Picture a phenylalanine lying on a beta strand with its aromatic ring facing outward, where a partner protein could cover it. Exposed aromatics like this are natural anchor points for a binder, because burying one removes a greasy surface from water. This one belongs to a complement C1q tumor necrosis factor-related protein 6-like protein from Saccostrea, a genus of rock oysters, and the sequence used here may be a single domain of it.

Target sequence: MAGPSSYMKVVIGTLIFDNVLINKGGAYNGKTGIFTAPVSGSYFFVVTIGLPTPSAAKGSNYVRIHIMKNGKISSYLFIGTEGLWVKRSENTILELSKGDRVNLYMRTIGSGFSVIAGKSKYPGATYHSHFSGFLIN

The phenylalanine is Phe44. Around it on neighboring strands lie Val46, Ile93, Ser132 and Phe134, with Met1 and Ile22 close by. Polar and charged groups border this patch: Glu90, Asn91 and Glu95 on strands, and Asn137 in a loop beside Ile136. So the site offers grease in the middle and hydrogen-bonding partners around it.

The binder is a small helical protein of 74 residues, and helices 1 and 3 will matter most to us.

Starting binder sequence: GNSESIEAMAKVLNAMNTSSSDKELKRKMKAVFKSYSKEERKTIKAAFKRNRKNIKGVDKEIAKVFKIAIKILS

Here is the predicted structure of the unmutated complex.
Amino acid sequence: MAGPSSYMKVVIGTLIFDNVLINKGGAYNGKTGIFTAPVSGSYFFVVTIGLPTPSAAKGSNYVRIHIMKNGKISSYLFIGTEGLWVKRSENTILELSKGDRVNLYMRTIGSGFSVIAGKSKYPGATYHSHFSGFLIN
Amino acid sequence: GNSESIEAMAKVLNAMNTSSSDKELKRKMKAVFKSYSKEERKTIKAAFKRNRKNIKGVDKEIAKVFKIAIKILS
Repeated sequence: MAGPSSYMKVVIGTLIFDNVLINKGGAYNGKTGIFTAPVSGSYFFVVTIGLPTPSAAKGSNYVRIHIMKNGKISSYLFIGTEGLWVKRSENTILELSKGDRVNLYMRTIGSGFSVIAGKSKYPGATYHSHFSGFLIN
Repeated sequence: GNSESIEAMAKVLNAMNTSSSDKELKRKMKAVFKSYSKEERKTIKAAFKRNRKNIKGVDKEIAKVFKIAIKILS
């Protein structure tokens, strides 16, 4: 599991979650944001994105994030709000060969959004935003 | 064998993506498991148990869902 240690500025491109909490087999690189399959098999992926209240609630208050497999779209999150803090998840299973690469790609940023929520302030809480991938046995 | 377990897990994960409450999620999971035979459900339960062991400490939300799935399959 990886997530941003603090609230993270969003730009078009690969999302890089710098705080790697669990990294069995070294699959996720916290400097590149790339998950690399260490063995062939079926993998669970869980993506949760927290978006703070947008600065403008009109017209452009959504984001689109792609889950990429080897540079091709496999799944996506489309997250919109009318001025409230929101949290959305996408869970998927991907069939991967050894060495296949999975990453999150910020495709569209609404003008009201500038950050993705980082680590929760509440005791015992986890990250508002996180990315997890693991092999199905 | 393995194909029905992966299929059932995929359907459970889709139920997570589309449910707004634990009650709705349980209802959808029960419907998924009704489509499998008694013998298939035994295989599926074992697969949820194995994979929950690997998920525990990795992702609390997925581990909770797998616990619920195991309970429904019990």

Structures and binding changes alike are computed here; nobody has measured them at the bench. For this starting sequence, the model finds no docking arrangement it trusts. Each mutant is compared with the parent sequence, meaning the best design so far, and replaces it only if it is a better predicted binder.

We begin on helix 3 with Arg50→Gln + Asn51→Gln. Predicted binding is unchanged, and the parent sequence stays. Arginine loses its positive charge and asparagine gains a little length, but neither the old side chains nor the new ones have a trustworthy place on the target. The contacts therefore can't explain the result, and it says little about what these positions do in a docked complex.

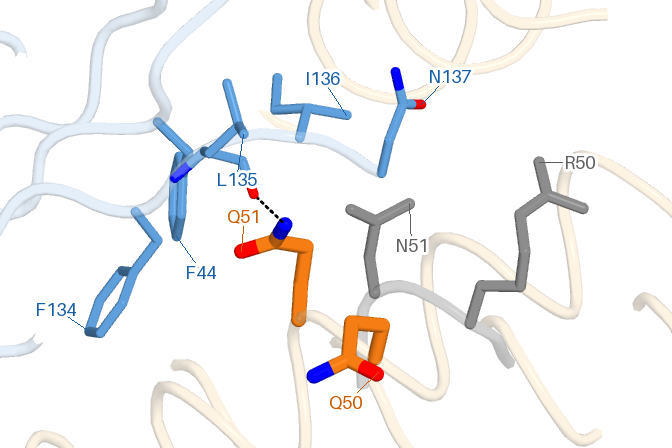
Close-up of Arg50→Gln and Asn51→Gln, old side chains in gray and new ones in orange, with target residues Phe44, Phe134, Leu135, Ile136 and Asn137 in blue. Only one of the repeated predictions is pictured each time, with dashes for its possible hydrogen bonds; a bond that most other predictions lack is treated as absent in the text.

Next comes Asn17→Gln + Glu61→Asp, on helices 1 and 4. This mutant is predicted to bind about as well as its parent, so nothing is carried forward. Both substitutions are conservative: one amide for a longer amide, one acid for a shorter acid. There is still no reliable pose before or after, and so no contact to reason from.

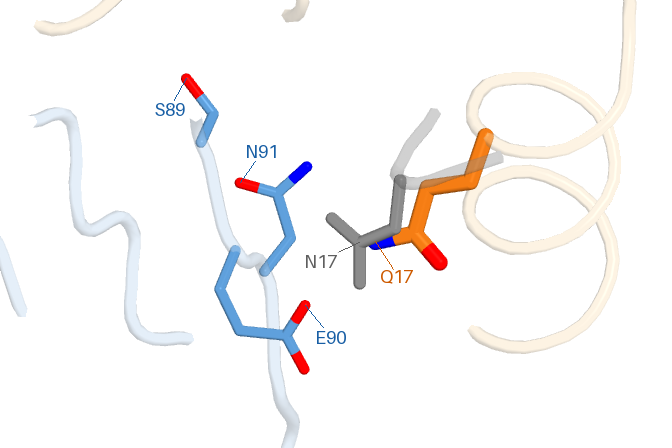
Close-up of Asn17→Gln beside target residues Ser89, Glu90 and Asn91.

Position 17 returns with a different chemistry in Asn17→Lys + Lys60→Thr. Now predicted binding is greatly improved, and this mutant becomes the parent sequence. A confident interface appears. Lys17, on helix 1, forms a salt bridge with the target's Glu90 and hydrogen-bonds to the backbone of Asn91. Thr60, on helix 4, makes no lasting contact. A positive charge facing an acid is a likely part of the gain, but the two substitutions arrive together, so the credit can't be assigned.

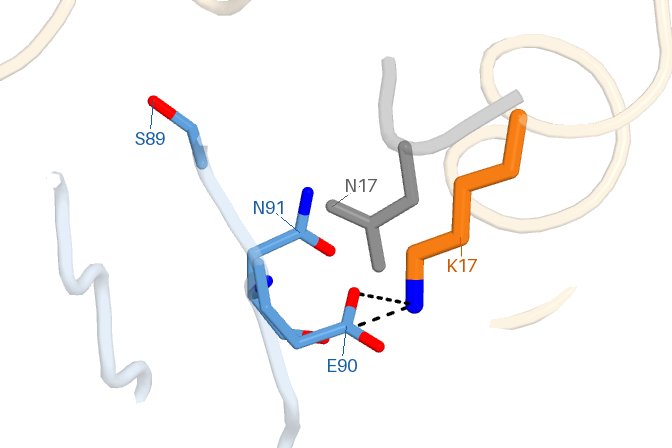
Close-up of Asn17→Lys with target residues Ser89, Glu90 and Asn91.

With a docked parent, we can ask about the greasy center: Leu13→Tyr + Gly57→Ala. This is a far poorer predicted binder, and the parent sequence is kept. Leu13, on helix 1, had been packed against Phe44, Asn91 and Ile93, while Gly57 on helix 3 only brushed Met1. In the mutant the confident interface is gone. Tyrosine's larger, partly polar side chain may not suit the space leucine filled, though the alanine came along too.

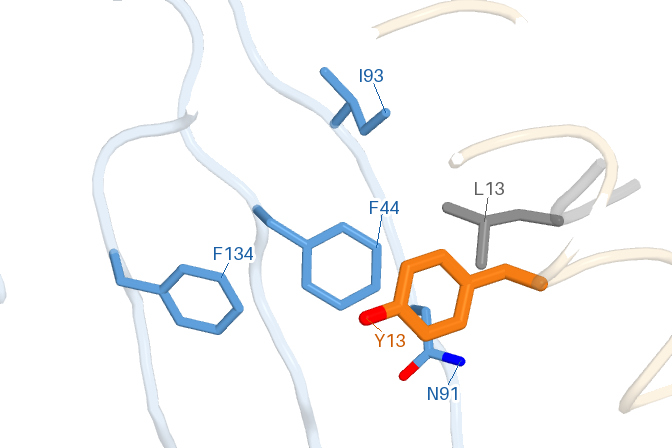
Close-up of Leu13→Tyr with target residues Phe44, Asn91, Ile93 and Phe134.

If grease is good, is more grease better? Ile55→Trp + Val58→Trp puts two large aromatics on helix 3. Predicted binding is sharply reduced, and neither tryptophan is carried forward. In the parent, Ile55 packs against Phe44 and Phe134, and Val58 against Val46 and Ser132. Both sets of contacts lose their reliable arrangement. The likely reason is bulk, since tryptophan is much larger than either residue it replaces. The pair doesn't tell us which one does more harm.

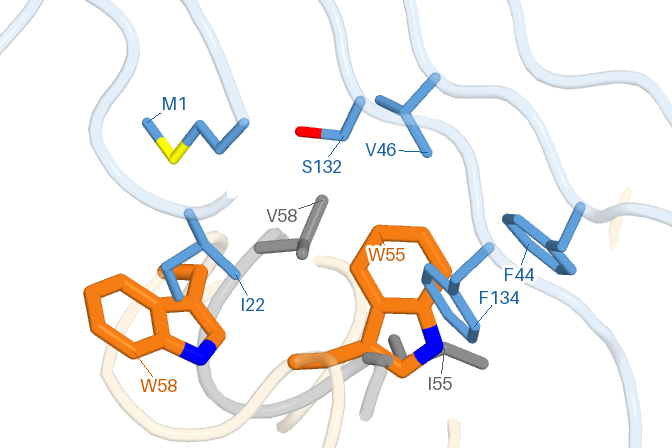
Close-up of Val58→Trp and Ile55→Trp with target residues Met1, Ile22, Phe44, Val46, Ser132 and Phe134.

Staying on helix 3, we try Asn54→Gln + Gly57→Asp. Predicted binding is unchanged, and the parent sequence stands. Gln54 keeps the packing on Phe134 and adds a hydrogen bond to the backbone of Leu135. Asp57, like the glycine before it, just grazes Met1. Elsewhere, the binder's Ile6 gives up its contact with Ile136. Perhaps that loss offsets the new hydrogen bond.

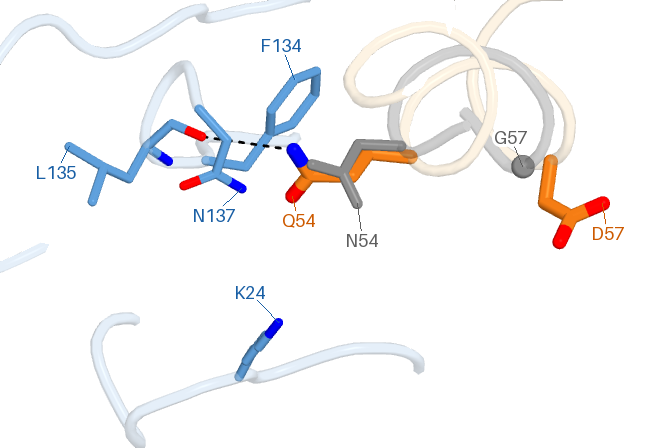
Close-up of Asn54→Gln and Gly57→Asp with target residues Lys24, Phe134, Leu135 and Asn137.

Back on helix 1, the next mutant is Met9→Gln + Leu13→Pro. It is a far poorer predicted binder and is set aside. Met9 had packed on Ile136, and Leu13 on Phe44, Asn91 and Ile93; the model no longer places either position with confidence. Proline disrupts helices, and that is a plausible cause here, although exchanging greasy methionine for polar glutamine could contribute.

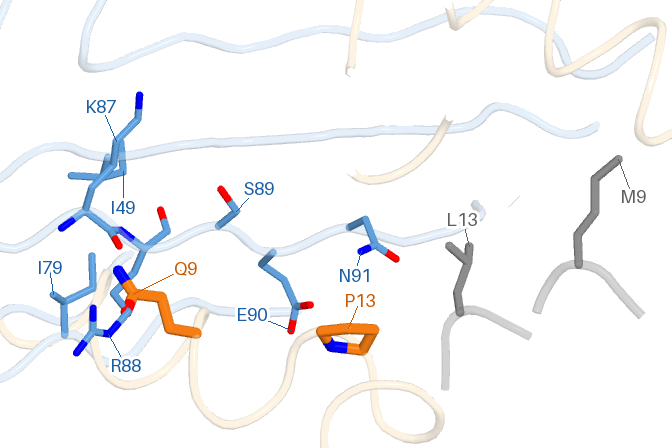
Close-up of Leu13→Pro and Met9→Gln, with the mutant laid onto the parent's pose and target residues Ile49, Ile79, Lys87, Arg88, Ser89, Glu90 and Asn91 shown.

A gentler pair follows: Met9→His + Ile55→Val. Predicted binding is reduced, less drastically this time, and the parent sequence remains. Val55 still packs on both Phe44 and Phe134. His9, however, leaves Ile136 and has only a slight touch on Ile93. Val58 gains packing on Met1 and a hydrogen bond from its own backbone to His130, while Asn51 loses its hydrogen bond to the backbone of Asn137. The weaker greasy contact at position 9 may explain part of the drop, but the smaller valine can't be ruled out.

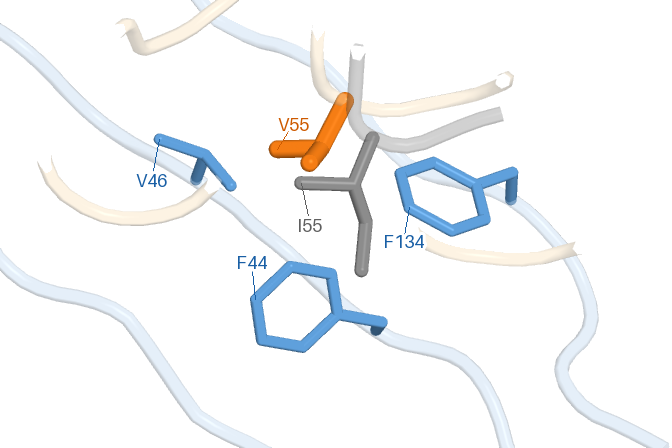
Close-up of Ile55→Val with target residues Phe44, Val46 and Phe134.

What about negative charge in this region? Asn54→Asp + Ile55→Asp is the test, and predicted binding falls steeply. The parent sequence is retained. Asn54 had packed on Phe134, and Ile55 on Phe44 and Phe134. Neither aspartate has a dependable position. Charged groups are costly to bury against aromatic rings, which probably counts most at position 55, where the lost residue was a purely greasy one.

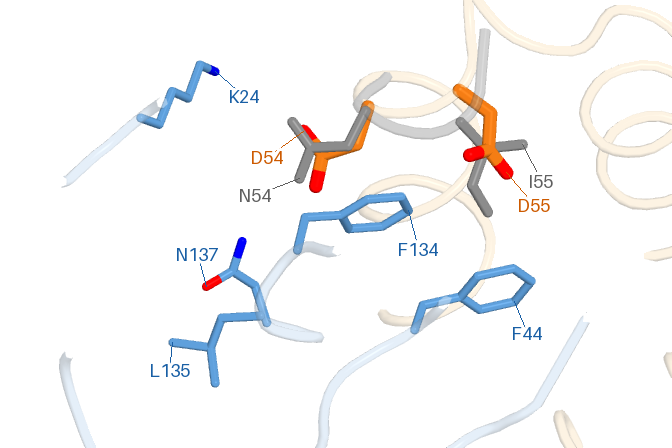
Close-up of Asn54→Asp and Ile55→Asp, with the mutant laid onto the parent's pose and target residues Lys24, Phe44, Phe134, Leu135 and Asn137 shown.

Now a single substitution on helix 4, Ile62→Ala. Predicted binding is improved, and because nothing else changes, the effect belongs to this position. The mutant becomes the parent sequence. At first sight that is surprising: Ile62 packs on Phe44, Val46 and Asn91, while Ala62 makes only light contact with Phe44 and Asn91. But Lys17 adds a hydrogen bond to Asn91 and packs on it, and Val58 reaches Met1, against the loss of Ile6's contact with Ile136. A smaller side chain may let the rest of the interface settle more favorably.

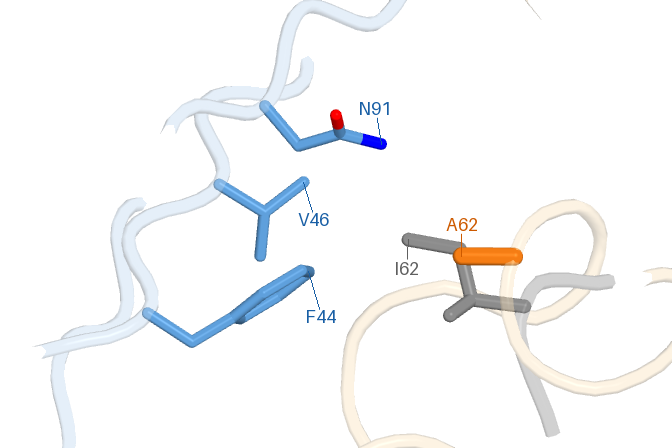
Close-up of Ile62→Ala with target residues Phe44, Val46 and Asn91.

Lys17 now looks busy, so consider Lys17→Leu + Arg50→Leu. This mutant is a far poorer predicted binder, and both original residues stay. Lys17 had its salt bridge with Glu90 and its hydrogen bonds and packing at Asn91; Arg50 had a hydrogen bond to the backbone of Asn137. Leucine can make none of these polar interactions through its side chain, and the confident pose disappears. Which loss weighs more is left open.

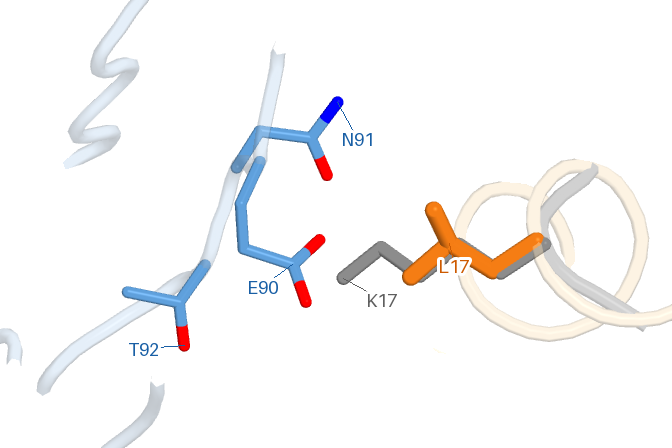
Close-up of Lys17→Leu, with the mutant laid onto the parent's pose and target residues Glu90, Asn91 and Thr92 shown.

The next mutant, Ile6→Lys + Leu13→His, places two polar side chains on helix 1. Predicted binding is much reduced, and the parent sequence holds. Here an interface survives, which is instructive. His13 hydrogen-bonds to Asn91 and packs on Asn91, Thr92 and Ile93, but it no longer covers Phe44. Lys6 scarcely meets Ser42, where Ile6 had packed. Val58 loses Met1 and Ser132, and Asp59 loses Phe44. One new hydrogen bond apparently doesn't repay the lost greasy packing.

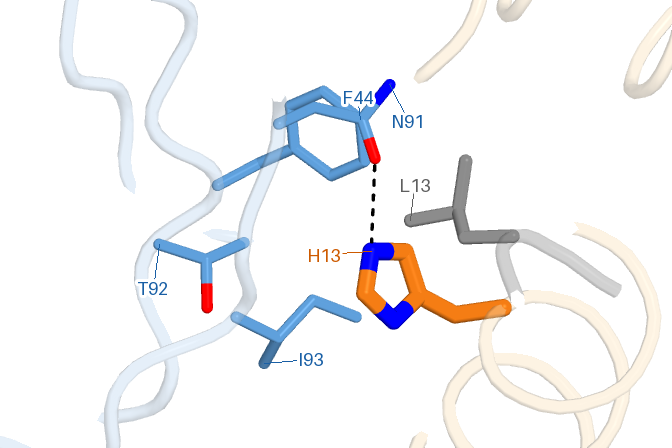
Close-up of Leu13→His with target residues Phe44, Asn91, Thr92 and Ile93.

Helix 3 comes up again with Asn54→Lys + Gly57→Glu. The pair is a better predicted binder and becomes the parent sequence. Lys54 keeps the packing on Phe134 and adds a hydrogen bond to the backbone of Leu135. Glu57 lightly touches Met1 and Ile22. Nearby, Ile6 regains Ile136 and Val58 adds Phe134, while Met9 lets go of Ile136. Lysine's long chain may serve both the ring and the backbone, but the share owed to Glu57 is unknown.

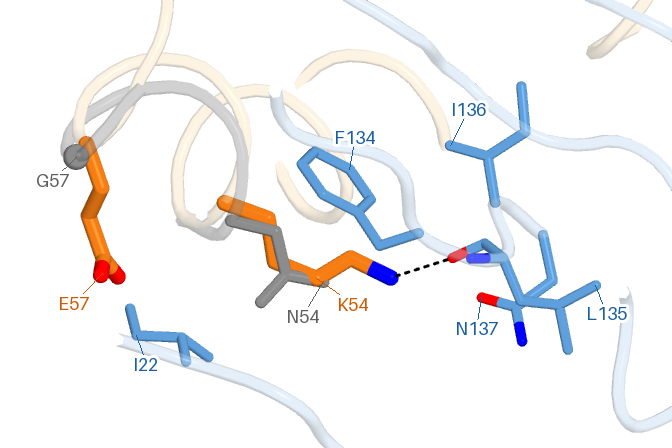
Close-up of Asn54→Lys and Gly57→Glu with target residues Ile22, Phe134, Leu135, Ile136 and Asn137.

Two tyrosines come next, Leu13→Tyr + Ala62→Tyr. Predicted binding collapses, and the parent sequence is kept. Leu13 had been packing on Phe44 and Ile93, and Ala62 had lightly touched Asn91. After the substitutions no trustworthy interface is left. Added bulk at both positions is the simplest explanation, in keeping with the gain seen when position 62 became smaller.

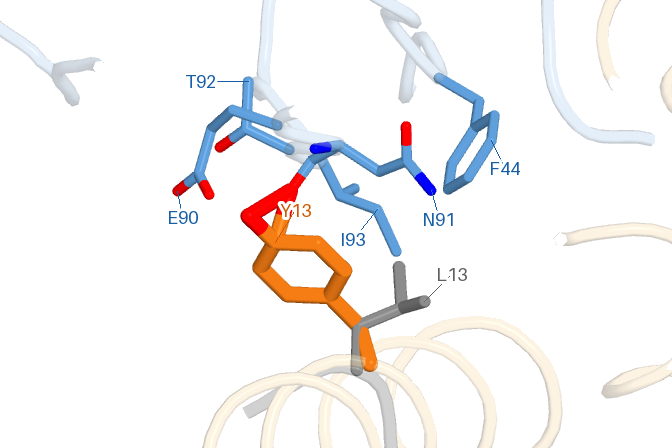
Close-up of Leu13→Tyr with target residues Phe44, Glu90, Asn91, Thr92 and Ile93.

Near the start of helix 1, we try Asn2→Phe alone. Predicted binding is unchanged, and the substitution isn't adopted. Asn2 grazes Asn137; Phe2 grazes Ser42 instead. An aromatic ring seems to add little when it finds no greasy surface to cover.

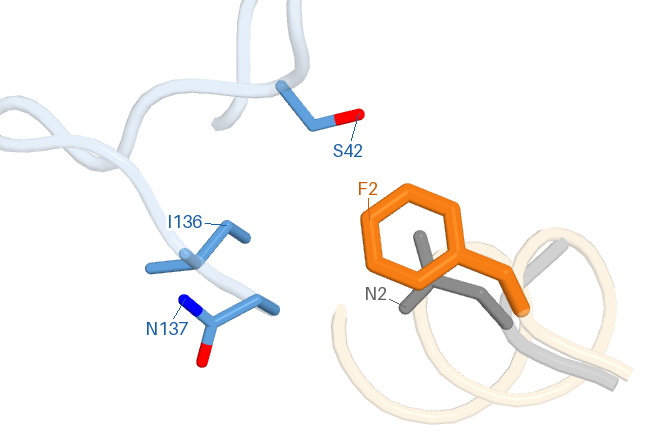
Close-up of Asn2→Phe with target residues Ser42, Ile136 and Asn137.

Ala10→Arg + Ala47→Leu reaches for more contact from helices 1 and 3. The mutant is predicted to bind on a par with the parent sequence, which stays in place. Yet the contacts look richer. Arg10 forms a salt bridge with Glu95, hydrogen-bonds to the backbone of Ile93 and packs on that residue. Leu47 packs on Ile136, and Met9 packs on Ile93 and Ile136. The contacts alone don't explain why this brings no gain.

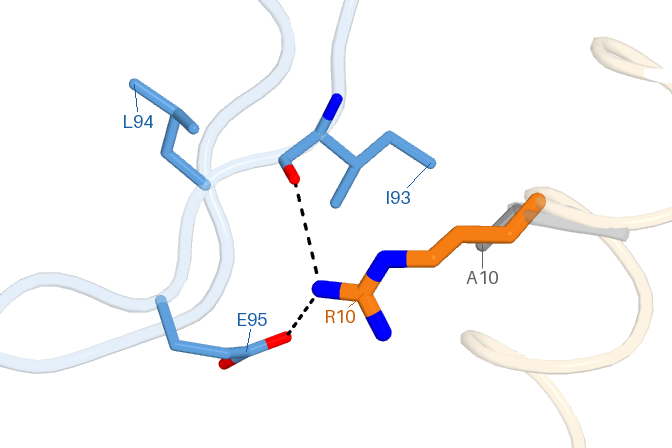
Close-up of Ala10→Arg with target residues Ile93, Leu94 and Glu95.

Then Met16→Ala + Ser21→Thr, in helix 1 and a loop. Predicted binding is unchanged, and the parent sequence remains. Met16 only skims Asn91, and Ala16 loses even that; position 21 has no lasting contact in either form. Trimming a side chain that was doing little would be expected to cost little.

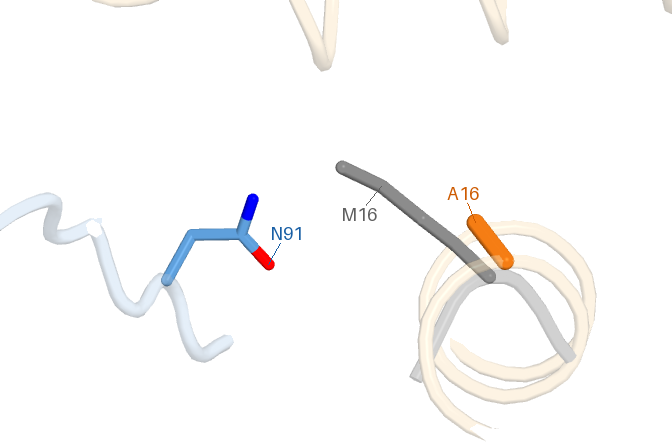
Close-up of Met16→Ala with target residue Asn91.

The best design is therefore the one carrying Asn17→Lys, Lys60→Thr, Ile62→Ala, Asn54→Lys and Gly57→Glu, a far better predicted binder than the starting sequence.

Final binder sequence: GNSESIEAMAKVLNAMKTSSSDKELKRKMKAVFKSYSKEERKTIKAAFKRNRKKIKEVDTEAAKVFKIAIKILS

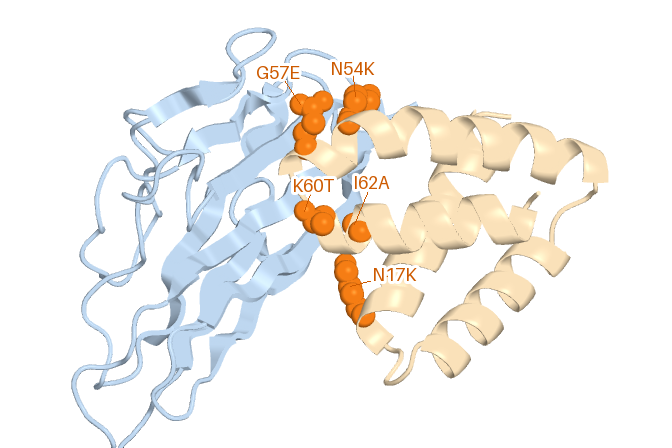
The whole final complex, with the target in pale blue, the binder in pale orange and the side chains that differ from the start as orange spheres.

So what does this target want from a binder? The predictions favor a compact greasy core: Leu13 and Ile55 on Phe44, with Ile93 and Phe134 beside it, and Val58 across Met1, Val46, Ser132 and Phe134. Medium-sized aliphatic side chains suit these places. Tyrosine, proline and histidine at 13, tryptophan and aspartate at 55, and tryptophan at 58 all appear in much poorer predicted binders, though always with a second substitution. At position 62 small is favored, and alanine's benefit there stands on its own.

Around that core, the predictions favor polar side chains that meet polar partners. Lysine at 17 suits Glu90 and Asn91, lysine at 54 can combine packing on Phe134 with a hydrogen bond to Leu135's backbone, and Arg50 and Asn51 both hydrogen-bond to the backbone of Asn137. Asp59 also packs on Phe44 and Val46 and hydrogen-bonds to Asn91, but no substitution tests it. What to avoid is oversized or charged groups in the core, and leucine where Lys17 and Arg50 make their polar contacts. And extra contacts at the rim, as with Arg10, are no guarantee of stronger predicted binding.